User: The target is mouse phospholipase A2 inhibitor and Ly6/PLAUR domain-containing protein.

Target sequence: CPLTCEVCKGSGHTCSGKMKTCEDGKDACVVLVSESSTKGRKSVNTFKACMKYKDCYSGFVSTTMTPSDYMVSNAHCCQSDGCNSGSVPPPLNNRTENGLMCPSCIAPFQETCPGTQAARCVGRETHCIYFAGNVQAGIIHTKFATRGCATESACHTKAGAEVPSAFYLYFLRRADCLPAPYPPGRGE

Starting nanobody, numbered sequentially like the target: EVQLVESGGGVVQPGGSLRLSCAASGFVGYVLAEYWYRQAAGIERELIASITFDGTTTYADSVKGRFTISRDNSENTMYLQMNSLRAEDTGLYYCVKIFLNPFGFILAFEVWGQGTLVTVSS

Modelled complex:
Amino acid sequence: CPLTCEVCKGSGHTCSGKMKTCEDGKDACVVLVSESSTKGRKSVNTFKACMKYKDCYSGFVSTTMTPSDYMVSNAHCCQSDGCNSGSVPPPLNNRTENGLMCPSCIAPFQETCPGTQAARCVGRETHCIYFAGNVQAGIIHTKFATRGCATESACHTKAGAEVPSAFYLYFLRRADCLPAPYPPGRGE
Amino acid sequence: EVQLVESGGGVVQPGGSLRLSCAASGFVGYVLAEYWYRQAAGIERELIASITFDGTTTYADSVKGRFTISRDNSENTMYLQMNSLRAEDTGLYYCVKIFLNPFGFILAFEVWGQGTLVTVSS
């Protein structure tokens, strides 16, 4: 009995679309609202999709690479027909620095990035991530790598995960997630 | 806010040349692809040239061999060199950029310019 999910994407805190039968291996529905910044350009997006339940996290995620490059999201994952038809609350975007730091980098088009800069973690971001792999956007495939601060919830994402978004599909080959170290030191 | 500004349009005789420019202002993202479209009066927009992040170019059959798309990554500027212009090349030329955010659950978005007019007449 294949699972049926609502599928849509849109600007803002809601979207609606048609019910679609999920492909083999996709045993969950997701609804996700995100608030993000890319080089300072802010956006709010919602998407609904089929995905693998093992890759789906219900709850709040925050990641920060720079003050101008970050994403916060809320998601709900579920496993019955049409269960993602509603919405989730907008994520709380707390940009207050919490004193932790992580190696930081943004490497579009490459599968590795050196963490030679530092991200200042905010809010509940207590972990450092290193995510890398492929991203698919329509007919275009490319590599990506990024390092930065994240909430502990980001550690749910593992290598081998397929992560949908409003416009992309990410295939993670690296998903390191470790507690953030001490605040930036004095070079001691 | 990202804005794209086209320039270089104008009036030119058949057989002449023009070079269009598309400059981005404000936000400078991670560019996945860039396009030139044209729209003649009463006709739908036509994709005439593209360049992707890896430098791969494509052209509509109607402009192959006459038009060349290029970019200057250091200046966030894309160009369309138009040679051997014909009357049917008359139209409004738009640039489009597709921006990539490599973080997690977000984003491509496309940004369109306002267009620059090219008129090819005797």

Every structure here, and every gain, loss or lack of change, is computed rather than measured.

Is a mutant with Y30W in CDR1 and A108L in CDR3 worth synthesizing for tighter binding?

Model: The starting nanobody cannot be placed reliably on the target, so what its residues touch is unknown. As for synthesis, no: it is predicted to bind worse. Both side chains grow without settling the pose, and the starting sequence remains the working design.

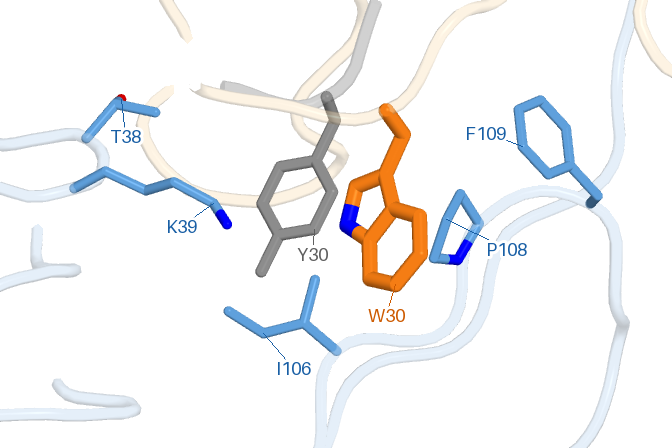
Y30W is shown with target Thr38, Pro108 and Phe109, with the old side chain gray, the new one orange and target residues blue. Throughout, dashed lines are the polar contacts of just the one model drawn; some don't hold up in repeat predictions, and the text doesn't count them.

User: Do G104I and A108W, both in CDR3, push affinity up or down?

Model: Neither direction, the predictions suggest. The added hydrophobic bulk leaves the placement uncertain, and neither substitution is kept.

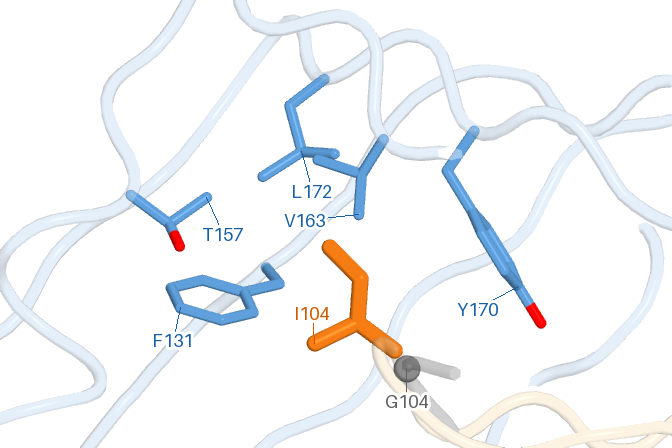
G104I is shown with target Phe131, Val163 and Tyr170.

User: Does Y30Q in CDR1, with F99Y and A108I in CDR3, cost us anything?

Model: Yes, predicted binding drops. Position 30 gives up its aromatic ring, but there are no trustworthy contacts to show whether that matters.

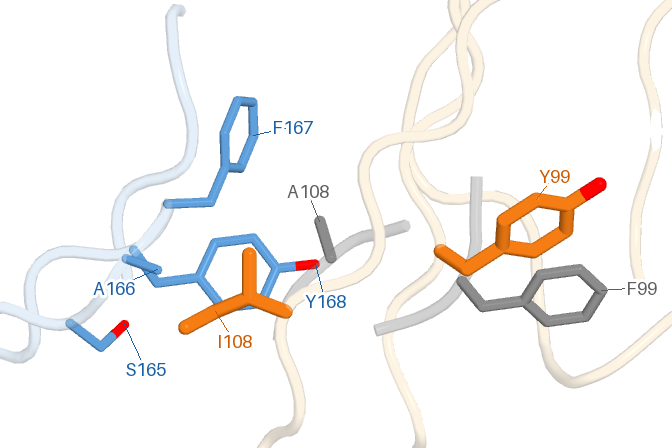
A108I and F99Y appear with target Ser165, Phe167 and Tyr168.

User: Would one anticipate weaker binding from V28D and Y30F in CDR1 plus F103V in CDR3?

Model: Yes, weaker binding is expected. The mutant gains a negative charge and loses a hydroxyl and a ring, and its uncertain pose singles out none of these.

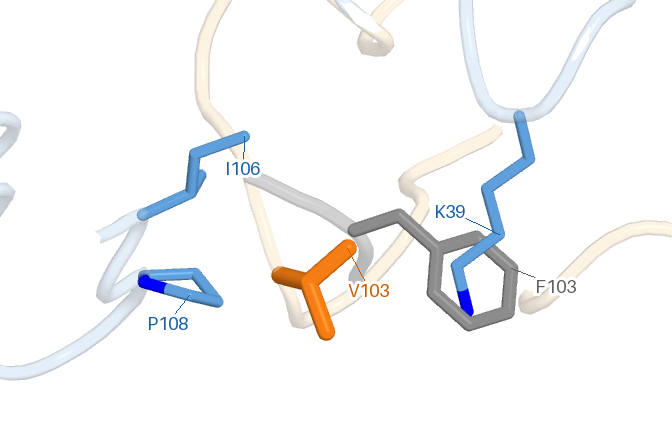
F103V appears with target Lys39, Ile106 and Pro108, the old binder overlaid on the new pose.

User: Would Y30M, V31Q and L32I, consecutive in CDR1, tighten or loosen the grip?

Model: Loosen it, by prediction. No dependable interface emerges to explain why.

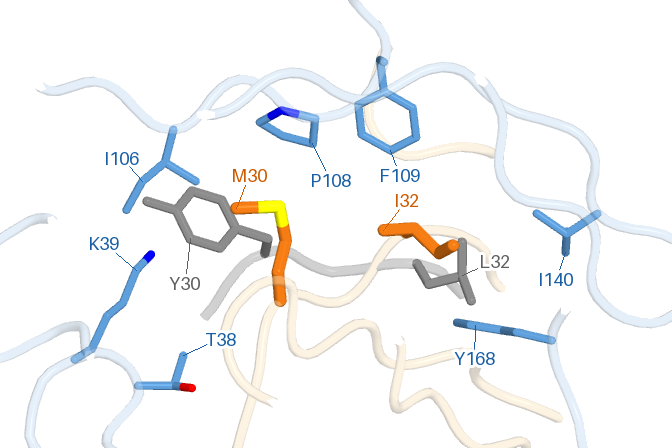
Y30M and L32I are drawn with target Pro108, Phe109 and Ile140.

User: If the working design acquires only A108M in CDR3, which way would binding move?

Model: Downward, as computed. A long, flexible side chain seems unhelpful here in this background, though its partners are unknown.

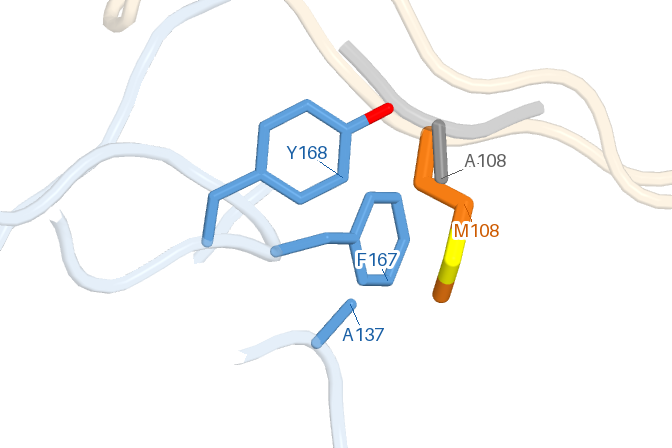
A108M is drawn with target Ala137, Phe167 and Tyr168.

User: Is the CDR3 mutant F103N worth making?

Model: No, it is expected to bind worse. A polar amide replaces a hydrophobic ring, so the position may prefer nonpolar side chains, although no firm pose supports that inference.

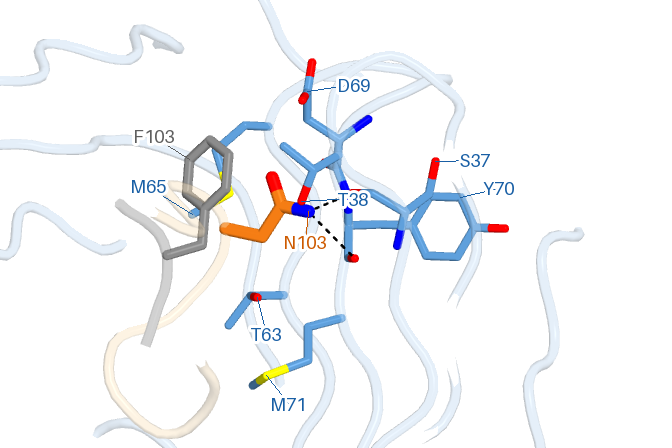
F103N is shown with target Met65, Tyr70 and Met71.

User: What is your opinion of L100F, F105S and A108L in CDR3: affinity up or down?

Model: Down, in the predictions. The loop gains one ring and loses another, and its position on the target stays unresolved.

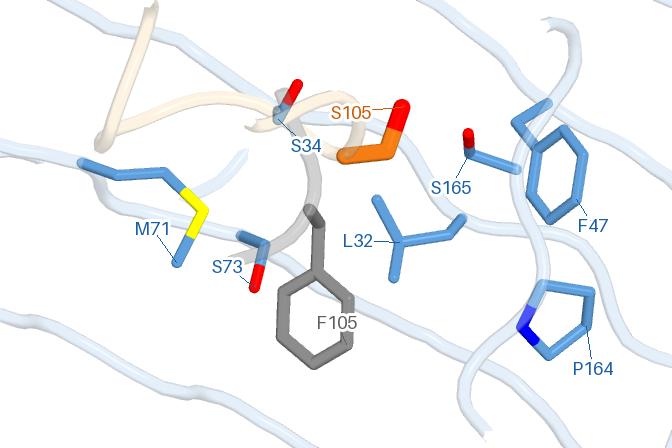
F105S appears with target Leu32, Phe47 and Met71.

User: Is there a cost to combining L100F, P102W and A108I in CDR3?

Model: Yes, modelled binding falls. These larger hydrophobic residues yield no clear interface to interpret.

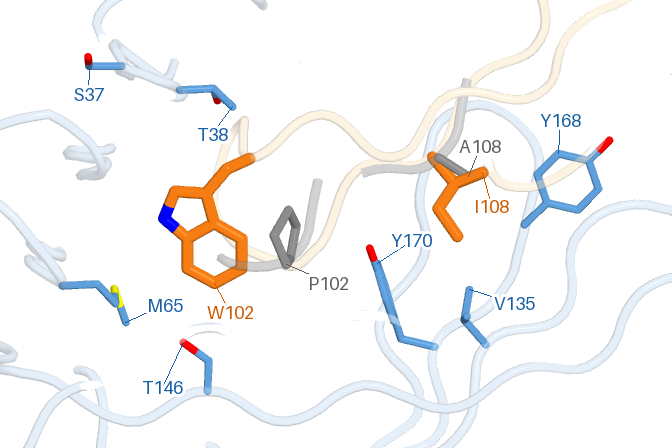
P102W and A108I appear with target Met65, Val135 and Tyr168, the old binder overlaid on the new pose.

User: Should one anticipate poorer binding with I106E and F109T in CDR3?

Model: Probably, though this prediction is less certain. Two hydrophobic side chains become polar, one of them charged, and I cannot say what either touches.

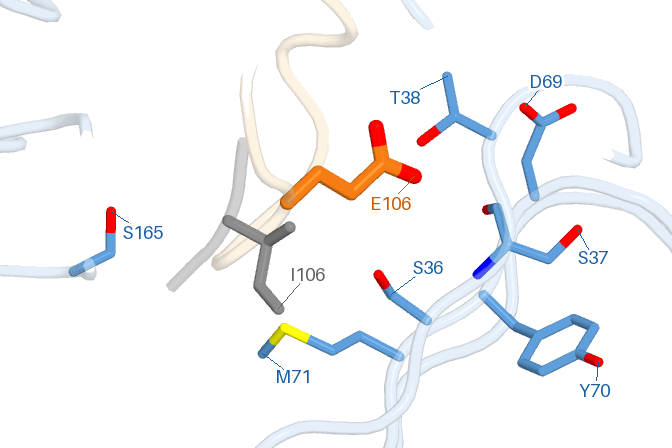
I106E is drawn with target Ser36, Asp69 and Met71.

User: Would Y30E in CDR1, with N101S and I106M in CDR3, tighten or loosen the hold?

Model: It is predicted to loosen, again without a usable pose to explain it. The working design is still the starting sequence.

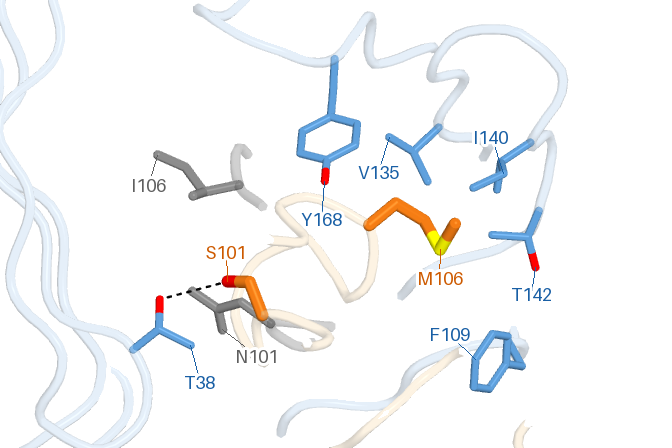
I106M and N101S appear with target Thr38, Val135 and Tyr168, the old binder overlaid on the new pose.

User: Suppose CDR3 acquires P102I and F105R, replacing residues whose contacts are unknown. Which way would binding move?

Model: Upward, by prediction, and the complex now has a credible pose. Binder Ile102 rests against target Ile106, Pro108 and Phe144. Binder Arg105 lies along target Leu32 and Val61, hydrogen bonding to Ser73 and the backbones of Tyr57 and Gly59.

Isoleucine plausibly suits that hydrophobic patch while lifting proline's backbone constraint, and arginine offers both a nonpolar stem and a hydrogen-bonding tip. Their effects cannot be separated, and both enter the working design.

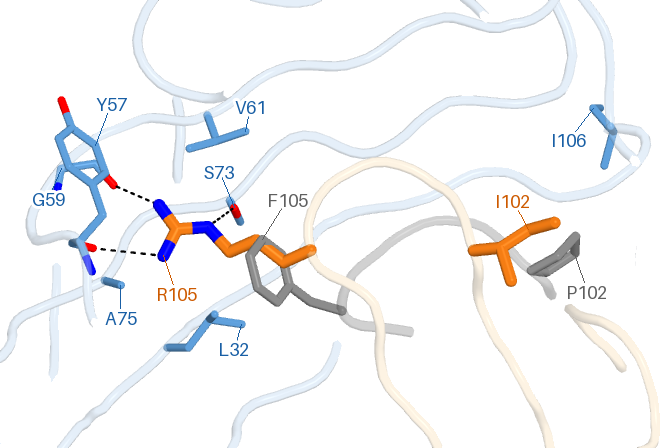
F105R and P102I are shown with target Leu32, Tyr57, Gly59, Ser73 and Ile106.

User: Is a CDR3 mutant with F103L, I106V and A108V worth synthesizing? Binder Phe103 touches target Thr38, Met65, Asp69, Tyr70 and Ile106. The binder's own Ile106 meets target Phe144 and Tyr170, and its Ala108 meets target Tyr168.

Model: Yes, likely worth it, since predicted binding improves. Leu103 keeps those partners except Thr38, adds target Met71, and takes over from binder Gly104 a backbone hydrogen bond to target Thr63. Val106 adds target Val135 and a backbone hydrogen bond to Tyr168, which Val108 still touches.

Binder Ile102 also gains a backbone hydrogen bond to target Thr146, though binder Tyr30 leaves target Phe109. The resized side chains may let the loop seat more closely. All three are carried forward.

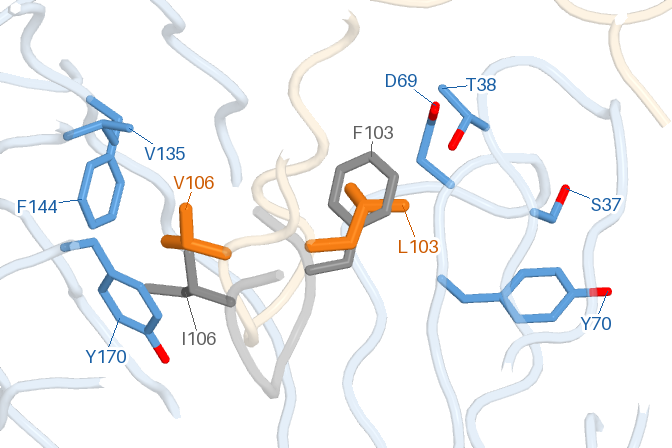
F103L and I106V are shown with target Asp69, Tyr70, Val135, Phe144 and Tyr170.

User: Does A33W in CDR1, with R105Q and V108Y in CDR3, push affinity up or down? Ala33 touches target Ile140, and Val108 touches target Tyr168. Arg105 contacts target Leu32 and Met71 and hydrogen bonds to Ser73.

Model: Far down, as computed, and the binder no longer has a reliable placement. Large rings may crowd sites that held small residues, or glutamine may lack arginine's reach and charge. None is kept.

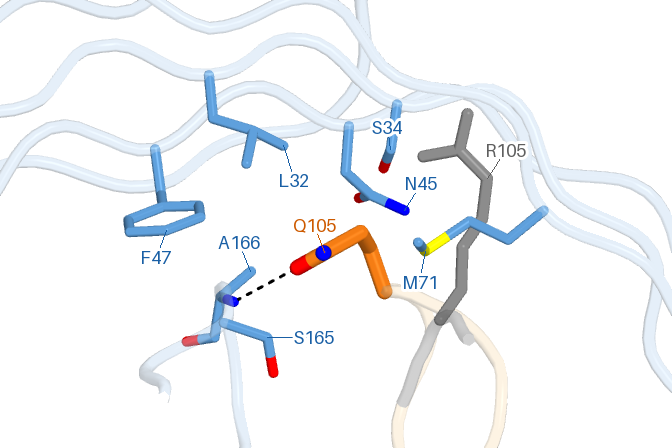
R105Q appears with target Leu32, Phe47 and Met71, the old binder overlaid on the new pose.

User: Do N101F, L103P and L107E in CDR3 cost us anything? Asn101 only grazes target Ser36, Thr38 and Met71, and Leu107 contacts that same methionine. Leu103 meets target Met65, Asp69, Tyr70, Met71 and Ile106, with its backbone bonded to Thr63.

Model: Yes, a large loss is predicted. Phe101 rests on target Thr38. Pro103 keeps the backbone bond but loses both target methionines and Ile106, while Glu107 trades target Met71 for hydrogen bonds to Ser34 and Asn45. The new polar contacts may not repay the lost hydrophobic packing, and proline may also strain the loop. The working design stays as it is.

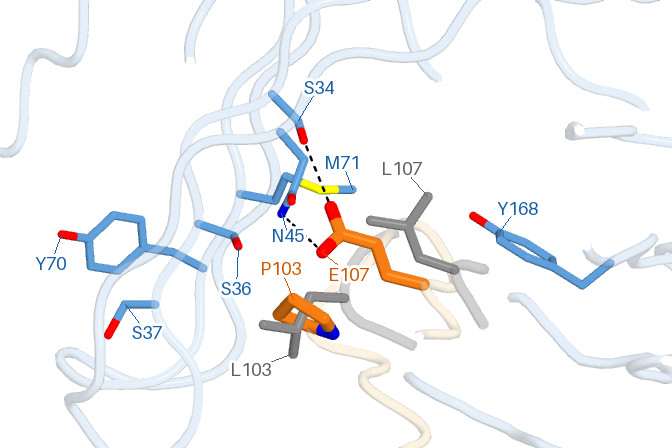
L103P and L107E are drawn with target Ser34, Asn45, Tyr70 and Met71.

User: Would one anticipate weaker binding from F53Y in CDR2? Phe53 sits against target Phe109, Ile140 and Thr142.

Model: No, slightly better binding is expected. Tyr53 loses target Ile140 but keeps Phe109 and Thr142, now hydrogen bonding to the threonine. The added hydroxyl probably suits this partly polar patch, although new contacts elsewhere, such as binder Tyr30 regaining target Phe109, may contribute. F53Y joins the working design.

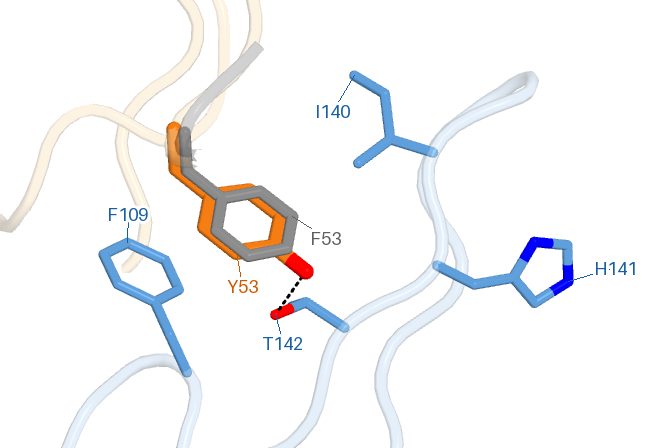
F53Y is shown with target Phe109, Ile140, His141 and Thr142.

User: Would T52I in CDR2, with L100F and N101R in CDR3, tighten or loosen the grip? Thr52 touches target Ile140, Leu100 touches target Phe109 and Val135, and Asn101 now hydrogen bonds to target Thr38.

Model: Tighten it, according to the predictions. Ile52 stays on target Ile140, and Phe100 adds target Pro108 and Thr142. Arg101 lies against target Thr38 and hydrogen bonds to Ser43.

Broader hydrophobic coverage and arginine's reach may outweigh the hydrogen bonds lost from binder Tyr53 to target Thr142 and from binder Ile102 to target Thr146. L100F also occurs in two discarded mutants, so any benefit may depend on its neighbors. All three are kept.

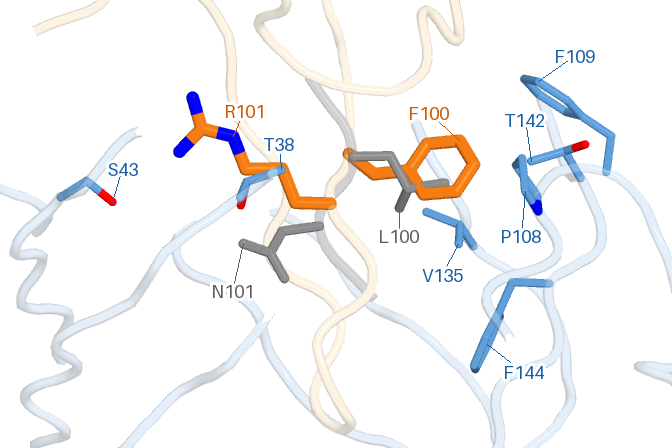
L100F and N101R are shown with target Thr38, Ser43, Pro108, Phe109 and Thr142.

User: Which design is best overall, and what does this target want from a binder?

Model: The best carries T52I, F53Y, L100F, N101R, P102I, F103L, F105R, I106V and A108V. It has a confidently modelled interface and is predicted to bind far better than the start.

Final sequence: EVQLVESGGGVVQPGGSLRLSCAASGFVGYVLAEYWYRQAAGIERELIASIIYDGTTTYADSVKGRFTISRDNSENTMYLQMNSLRAEDTGLYYCVKIFFRILGRVLVFEVWGQGTLVTVSS

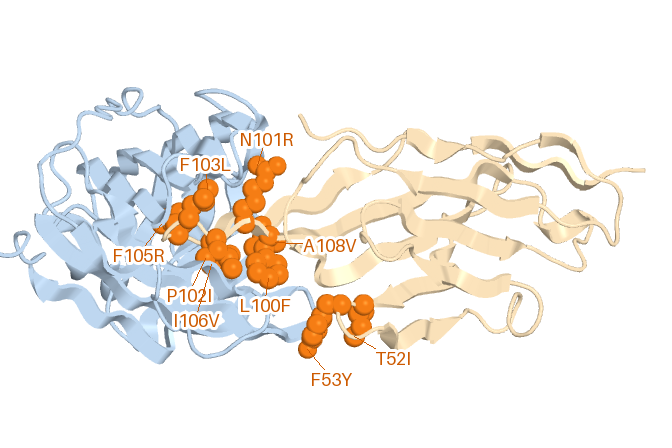
The whole final complex shows the target in pale blue, the binder in pale orange and the changed side chains as orange spheres.

The predictions favor a largely hydrophobic CDR3, though most substitutions are judged in groups, so individual preferences are inferred. An aromatic at binder position 100 and branched aliphatics at 102 and 106 cover the target patch around Pro108, Val135 and Phe144. Leucines at 103 and 107 meet target Met71, and a compact valine at 108 meets target Tyr168. Backbone hydrogen bonds from 103, 106 and 108 help anchor the loop.

Arginines at binder positions 101 and 105 combine packing with hydrogen bonds, in the final model to target Ser43 and the Pro164 backbone respectively. Outside CDR3, binder Tyr30, Leu32, Ile52 and Tyr53 supply aromatic and aliphatic surface around target Phe109, Ile140 and Thr142.

The predictions disfavor Asn103 and Met108 in the starting binder, as well as every tested combination replacing its Tyr30. They also argue against pairing large rings at 33 and 108 with the loss of Arg105, and against giving up the packing of Leu103 and Leu107 for proline and glutamate.